Student: The target is an RCK N-terminal domain-containing protein from Halodesulfurarchaeum.

Target sequence: MGPDRGLEAALAAHDVTTTRIETPASAADLDAAEIDDASLFFITDGAEATLIPVAREQHPDLRIVWYATQAVPEFVTRQLDLGVDPRLADAAVLVEEQLQALES

Starting minibinder: SNYLPPLEEFRDEVLKHEKEVSKELVEVAIFAVDGARSSPLPKRILIALVKKLMEVAKKNPKFEKILSKILERALKEVLNQ

Predicted complex (target, then binder):
Amino acid sequence: MGPDRGLEAALAAHDVTTTRIETPASAADLDAAEIDDASLFFITDGAEATLIPVAREQHPDLRIVWYATQAVPEFVTRQLDLGVDPRLADAAVLVEEQLQALES
Amino acid sequence: SNYLPPLEEFRDEVLKHEKEVSKELVEVAIFAVDGARSSPLPKRILIALVKKLMEVAKKNPKFEKILSKILERALKEVLNQ
């Protein structure tokens, strides 16, 4: 949810398809993207942080990953599985780590 | 979360020179500490993060030597986890 930041290409290297959510987004947009069938939910625009508690409430086991340059707001710190600034790790490293985490 | 004292030391050193270093360096130094605070960082991500901080520190040559010394300690601690 937000700009791609190289995630689509990195996921494609592992044969993982992606669904993009246009911003500004709503809870209905999560449903339209078929989030029920997803294993990973990337937040690439910190302006959309208010949807993170909504996604977590509906999907307790969804892996939610912050990949944005904005600071992680305090109200979502416990809702995220991982928060990384794109300037500090490339999408390829992030995707490899997160796919490995799903296999656990 | 991942407790890594050299990253806090790095952030503090960057902030001492906030007006003399790039805005990018200030922002990533703050995030590196806040990111560790918000969730545990996997070792692979933490290694990548420290290496990227070294690259950004090189863009600030006046402070590169002191900042790199701190980051080398950070990398050593991560590799010993």
């Amino acid at each position: 949810m937000g700009p791609d930041r190289g995630l689509e290409a990195a996921l494609a290297a592992h044969d993982v398809t992606t669904t993009r959510i246009e911003t500004p987004a709503s809870a209905a947009d999560l449903d339209a993207a078929e989030i029920d069938d997803a294993s990973l939910f990337f937040i690439t625009d910190g302006a959309e942080a208010t949807l993170i508690p909504v996604a977590r409430e509906q999907h307790p086991d969804l892996r939610i990953v912050w990949y944005a340059t904005q600071a992680v707001p305090e109200f979502v710190t416990r809702q995220l599985d991982l928060g990384v600034d794109p300037r500090l790790a490339d999408a390829a490293v992030l995707v490899e780590e997160q796919l490995q985490a799903l296999e656990s | 979360s991942n407790y890594l004292p050299p990253l806090e030391e790095f952030r503090d050193e960057v902030l001492k020179h906030e007006k003399e270093v790039s805005k990018e360096l200030v922002e990533v130094a703050i995030f590196a500490v806040d990111g560790a605070r918000s969730s545990p960082l996997p070792k692979r991500i933490l290694i990548a993060l420290v290496k990227k901080l070294m690259e950004v520190a090189k863009k600030n040559p006046k402070f590169e030597k002191i900042l790199s010394k701190i980051l080398e300690r950070a990398l050593k601690e991560v590799l010993n986890q």

All structures and binding effects here are computed predictions, not measurements.

Suppose I introduce E27D, I45W and K52L into the binder. What happens to binding?

Tutor: Predicted binding decreases sharply. In the starting binder, Ile45 rests against the target's Val84, Val93, Leu94 and Glu97, while Glu27 and Lys52 form salt bridges with target Arg87 and Asp90, respectively. The variant has no reliable pose. Tryptophan may be too bulky, aspartate shortens the reach to Arg87, and leucine cannot form a salt bridge, but these effects can't be separated.

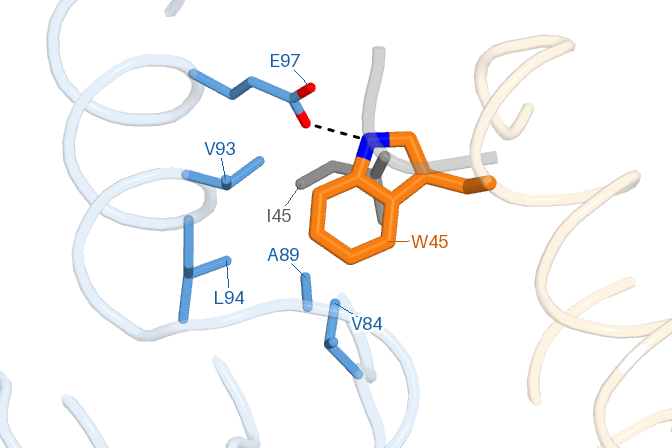
I45W beside target Val84, Val93, Leu94 and Glu97, with the old side chain gray, the new one orange and target residues blue. In every panel, a dashed line is a polar contact in that particular model; the text goes by what most predictions agree on, which may be fewer bonds.

Student: Is binding enhanced by R44W, A48S and L53R?

Tutor: No, it is predicted to be greatly diminished. Binder Arg44 pairs with target Glu97, while the binder's Leu53 leans on target Leu88 and its Ala48 grazes that same residue. The new contacts are uncertain, but removing a charge pair and putting polar groups beside a leucine could both be costly.

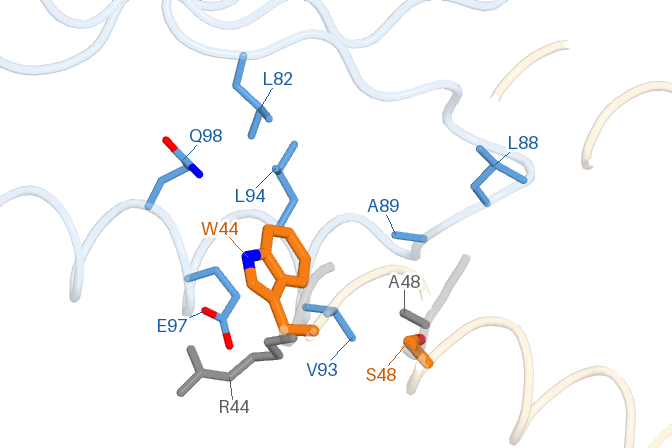
R44W and A48S near target Leu88, Ala89, Val93 and Glu97.

Student: Is the E27D, K52M variant worse at binding than the working design?

Tutor: Yes, it is predicted to be far worse than the working design, which is still the starting sequence. No clear binding mode emerges. Both mutations alter salt-bridge partners, so weaker pairing with target Arg87 and Asp90 is a plausible cause.

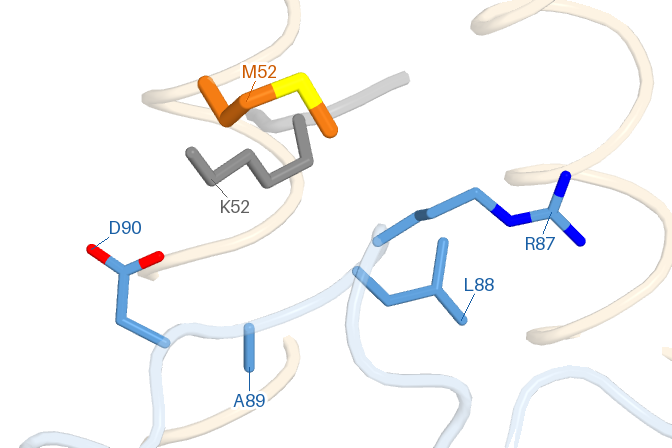
K52M near target Leu88 and Asp90.

Student: What happens if I introduce S38T and K52F?

Tutor: Modelled binding drops steeply. Binder Ser38 only brushes target Thr77, whereas binder Lys52 lays its carbon chain against target Leu88 and offers its charge to Asp90. Phenylalanine could do only the first job, though with two mutations and no trustworthy pose, that explanation is tentative.

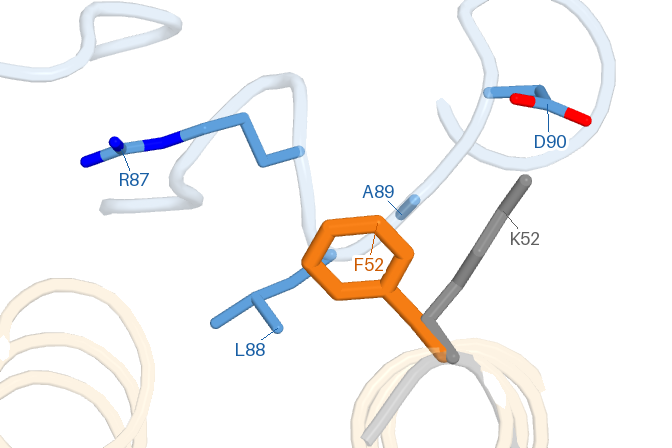
K52F near target Leu88 and Asp90, with the variant laid onto the working design's pose.

Student: Do I45A and A48L enhance binding?

Tutor: No, computed binding is much diminished, and the binder's placement becomes uncertain. Alanine at binder position 45 probably leaves a gap against target Val84, Val93 and Leu94. Leucine at 48 may fail to fill it, or may crowd target Leu88 and Ala89.

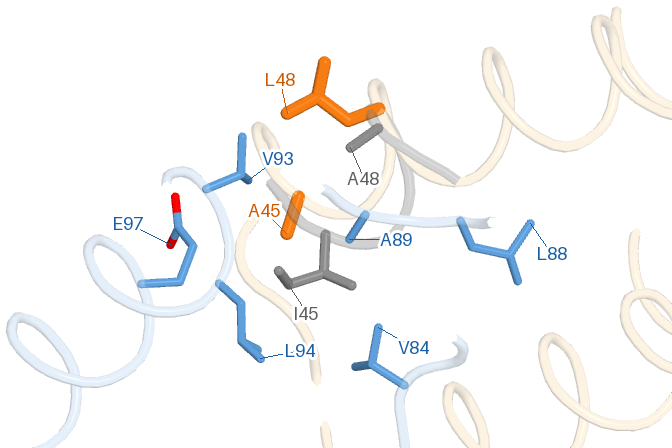
I45A and A48L facing target Val84, Leu88, Ala89, Val93 and Leu94.

Student: Is a variant with A32L, P40V and P42I worse than the working design?

Tutor: Yes, far worse in the prediction. Binder Pro42 sits against target Glu97, while binder Ala32 and Pro40 skim target Leu88 and Leu82, respectively. There is no dependable new pose to inspect. Prolines restrict the backbone, so replacing both may loosen their loop, and the larger side chain at 32 may not fit.

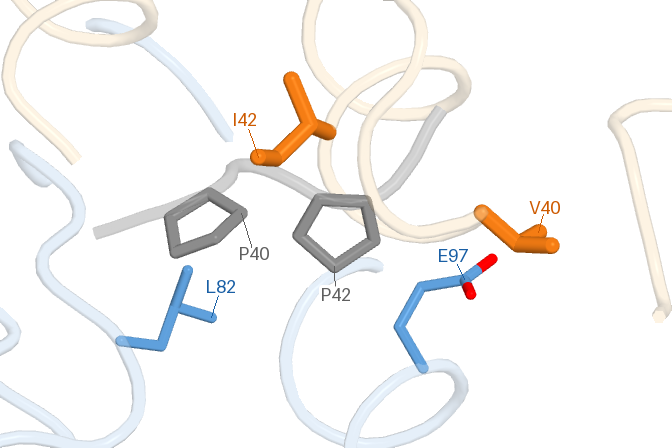
P42I and P40V near target Leu82 and Glu97.

Student: Say I introduce E27Q, V28W and L49H. What happens to binding?

Tutor: It is expected to decrease. Binder Val28 contacts target Arg87 and Leu88, and binder Leu49 meets Leu88 through both packing and a backbone hydrogen bond. The variant can't be placed with confidence. Bulky tryptophan and polar histidine may suit this patch poorly, and glutamine lacks the charge that pairs with Arg87.

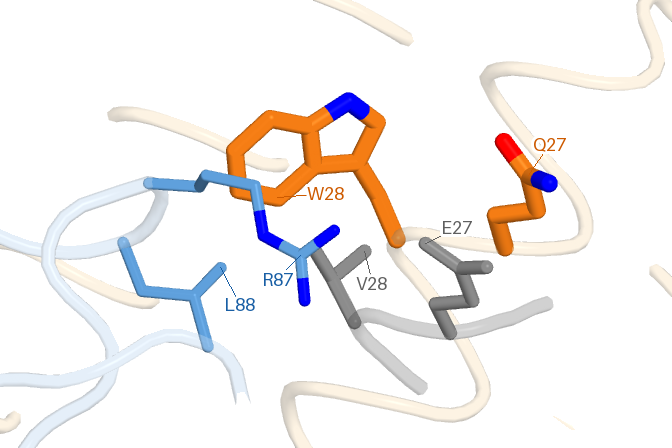
V28W and E27Q beside target Arg87 and Leu88.

Student: Is binding enhanced by R44N with L49I?

Tutor: Yes, predicted binding is greatly enhanced, and this becomes the working design. Binder Asn44 gives up the salt bridge to target Glu97 and makes only glancing contact. Binder Ile49 still presses on target Leu88, without the backbone hydrogen bond, and binder Phe31 gains contact with target Trp66. The local losses don't explain the gain. Perhaps isoleucine's branching seats the helix better, but neither mutation is tested alone.

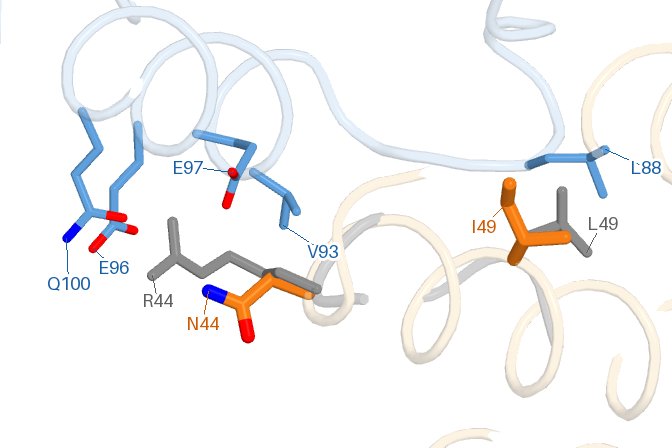
R44N and L49I with target Leu88, Val93, Glu96 and Glu97.

Student: Does adding F31Y, S39K and N44Y make it worse?

Tutor: Yes, the modelled binding is much worse. Binder Phe31 nestles among target Trp66, Ala71, Val72, Gly83, Val84 and Asp85. Tyrosine instead hydrogen-bonds to target Arg87, and the pose shifts. Binder Lys39 reaches target Asp81, but binder Tyr44 hardly engages, and the salt bridge to target Asp90 disappears. The added hydroxyl may be unwelcome in the largely nonpolar site, though the other mutations could contribute.

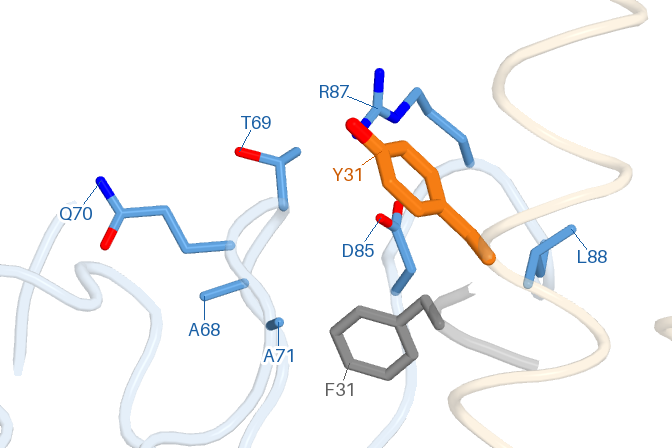
F31Y among target Ala71, Asp85, Arg87 and Leu88.

Student: What happens to binding with V28I and L53I?

Tutor: It falls a long way in the prediction. Binder Ile28 keeps target Leu88 but loses Arg87, and binder Ile53 no longer holds any steady contact. The binder also loses its Phe31 packing with target Trp66 and Gly83, and its bridge to Asp90. Even conservative hydrophobic swaps seem able to disturb how the helices sit.

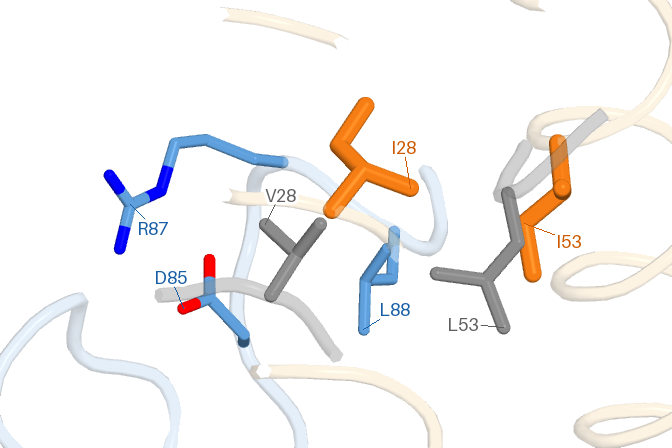
V28I and L53I near target Asp85, Arg87 and Leu88.

Student: Does F31A on its own enhance binding?

Tutor: Yes, computed binding is enhanced, so F31A joins the working design. Alanine gives up most of the ring's contacts and lies against target Asp85 and Leu88, while binder Pro42 gains target Leu82. Binder Val28, Lys52 and Leu53 lose interactions with target Arg87, Asp90 and Leu88, respectively, so the contacts alone don't account for the result. A small side chain may let the helix settle with less strain.

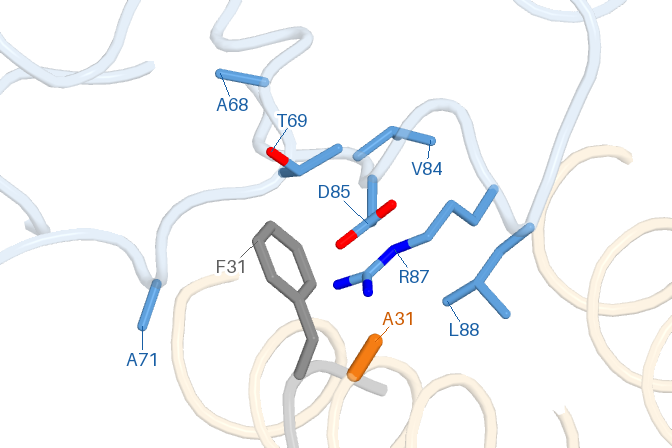
F31A near target Ala71, Val84, Asp85 and Leu88.

Student: Is the E27A, L53F variant worse than that working design?

Tutor: Yes, it is predicted to be worse. Binder Ala27 cannot keep the salt bridge to target Arg87. Binder Phe53 only grazes target Leu88, as the leucine does, although binder Ala32 now packs there. The lost charge pair seems the likelier cause.

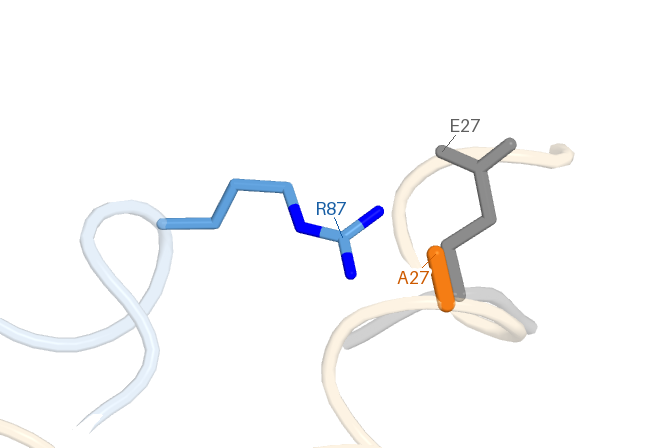
E27A beside target Arg87.

Student: Suppose I introduce G35M, N44R and V78I. What happens?

Tutor: Predicted binding increases, and all three mutations are carried forward. Where binder Gly35 scarcely reaches target Gly83, methionine spreads across Val84, Asp85 and Leu88. The restored binder Arg44 lies along target Val93, forms a salt bridge with Glu97, and hydrogen-bonds to Gln100 and the Glu96 backbone. Either gain could outweigh the packing lost between binder Ala31 and target Asp85, and between binder Ile45 and target Leu94. Binder position 78 has no steady target contact before or after.

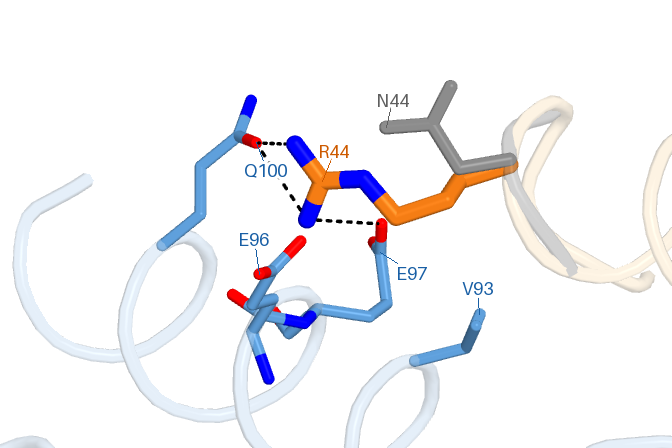
N44R with target Val93, Glu96, Glu97 and Gln100.

Student: Is binding enhanced by R44N together with K52V?

Tutor: No, it is expected to be diminished. Binder Asn44 replaces arginine's network with a hydrogen bond to target Glu97. Binder Val52 still contacts target Leu88, and binder Ser39 gains a hydrogen bond to the backbone of target Gly83. Arginine's reach and charge probably help here, but K52V may share the cost, and R44N is part of a large predicted gain in an earlier round.

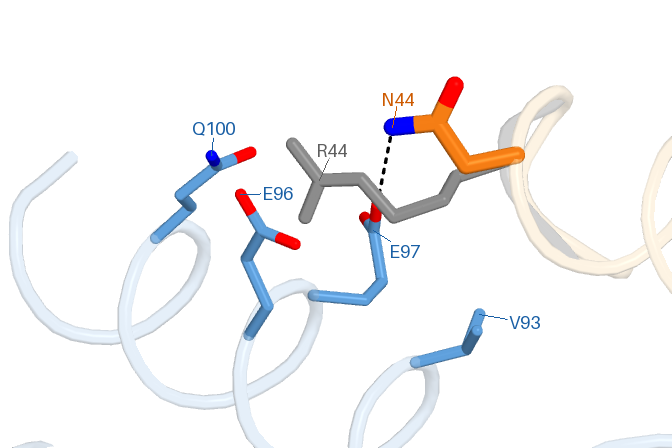
R44N with target Val93, Glu96, Glu97 and Gln100.

Student: Is I45T alone worse than the working design?

Tutor: Yes, modelled binding is far worse. Binder Ile45 packs against target Glu97, whereas threonine only brushes Val84, Val93 and Glu97. The neighbouring binder Arg44 gains a salt bridge with target Glu96 but loses its hydrogen bonds to that residue's backbone and to Gln100. Isoleucine's nonpolar bulk probably both fills this spot and helps position the arginine.

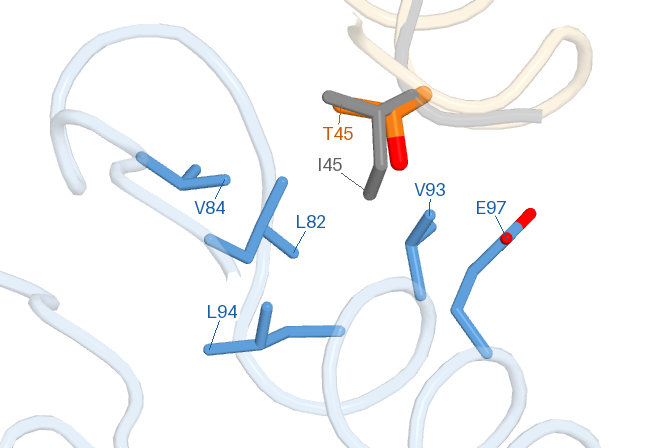
I45T facing target Val84, Val93, Leu94 and Glu97.

Student: What happens if I introduce A31E and K52W?

Tutor: Predicted binding decreases greatly, with no convincing pose. Binder Ala31 lightly touches target Asp85, Arg87 and Leu88, so glutamate might be crowded there or repelled by Asp85. Tryptophan may also be too large for the place binder Lys52 occupies against target Leu88.

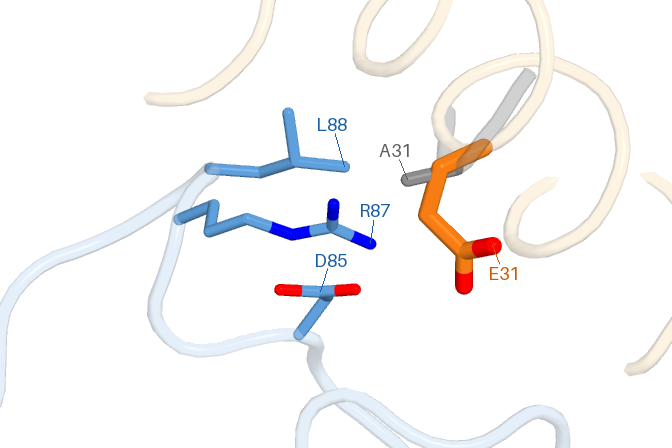
A31E near target Asp85, Arg87 and Leu88.

Student: Which design comes out best overall?

Tutor: The one carrying F31A, G35M, L49I and V78I, with Arg44 as in the starting binder. It is predicted to bind far better than the start, with a confidently modelled interface.

Final sequence: SNYLPPLEEFRDEVLKHEKEVSKELVEVAIAAVDMARSSPLPKRILIAIVKKLMEVAKKNPKFEKILSKILERALKEILNQ

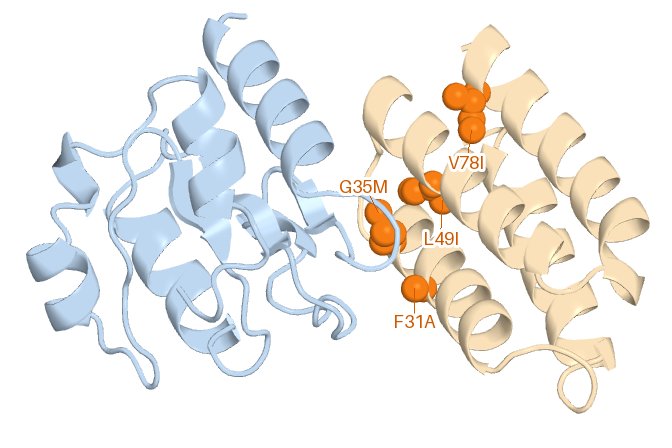
The whole final complex, with the target pale blue, the binder pale orange and the side chains that differ from the start as orange spheres.

Student: So what does this target want from a binder?

Tutor: The predictions favor nonpolar cover for target Leu88, supplied by the binder's Val28, Met35 and the carbon chain of Lys52, with the flexible methionine also reaching target Val84 and Asp85. Around target Glu97, they favor the binder's loop Pro42, which also contacts target Leu82, a long, positive Arg44, and a medium-sized hydrophobic Ile45. Only isoleucine over threonine at 45 and small alanine over phenylalanine at 31 rest on single mutations. The other preferences, including Ile49 and an acidic Glu27 in the binder, are inferred from combinations.

The predictions argue against shrinking or enlarging binder Ile45 or making it polar, putting tyrosine or glutamate at 31, replacing the loop prolines, and exchanging Lys52 for a hydrophobic residue. Overall, they favor side chains that fit together on this surface over extra bulk.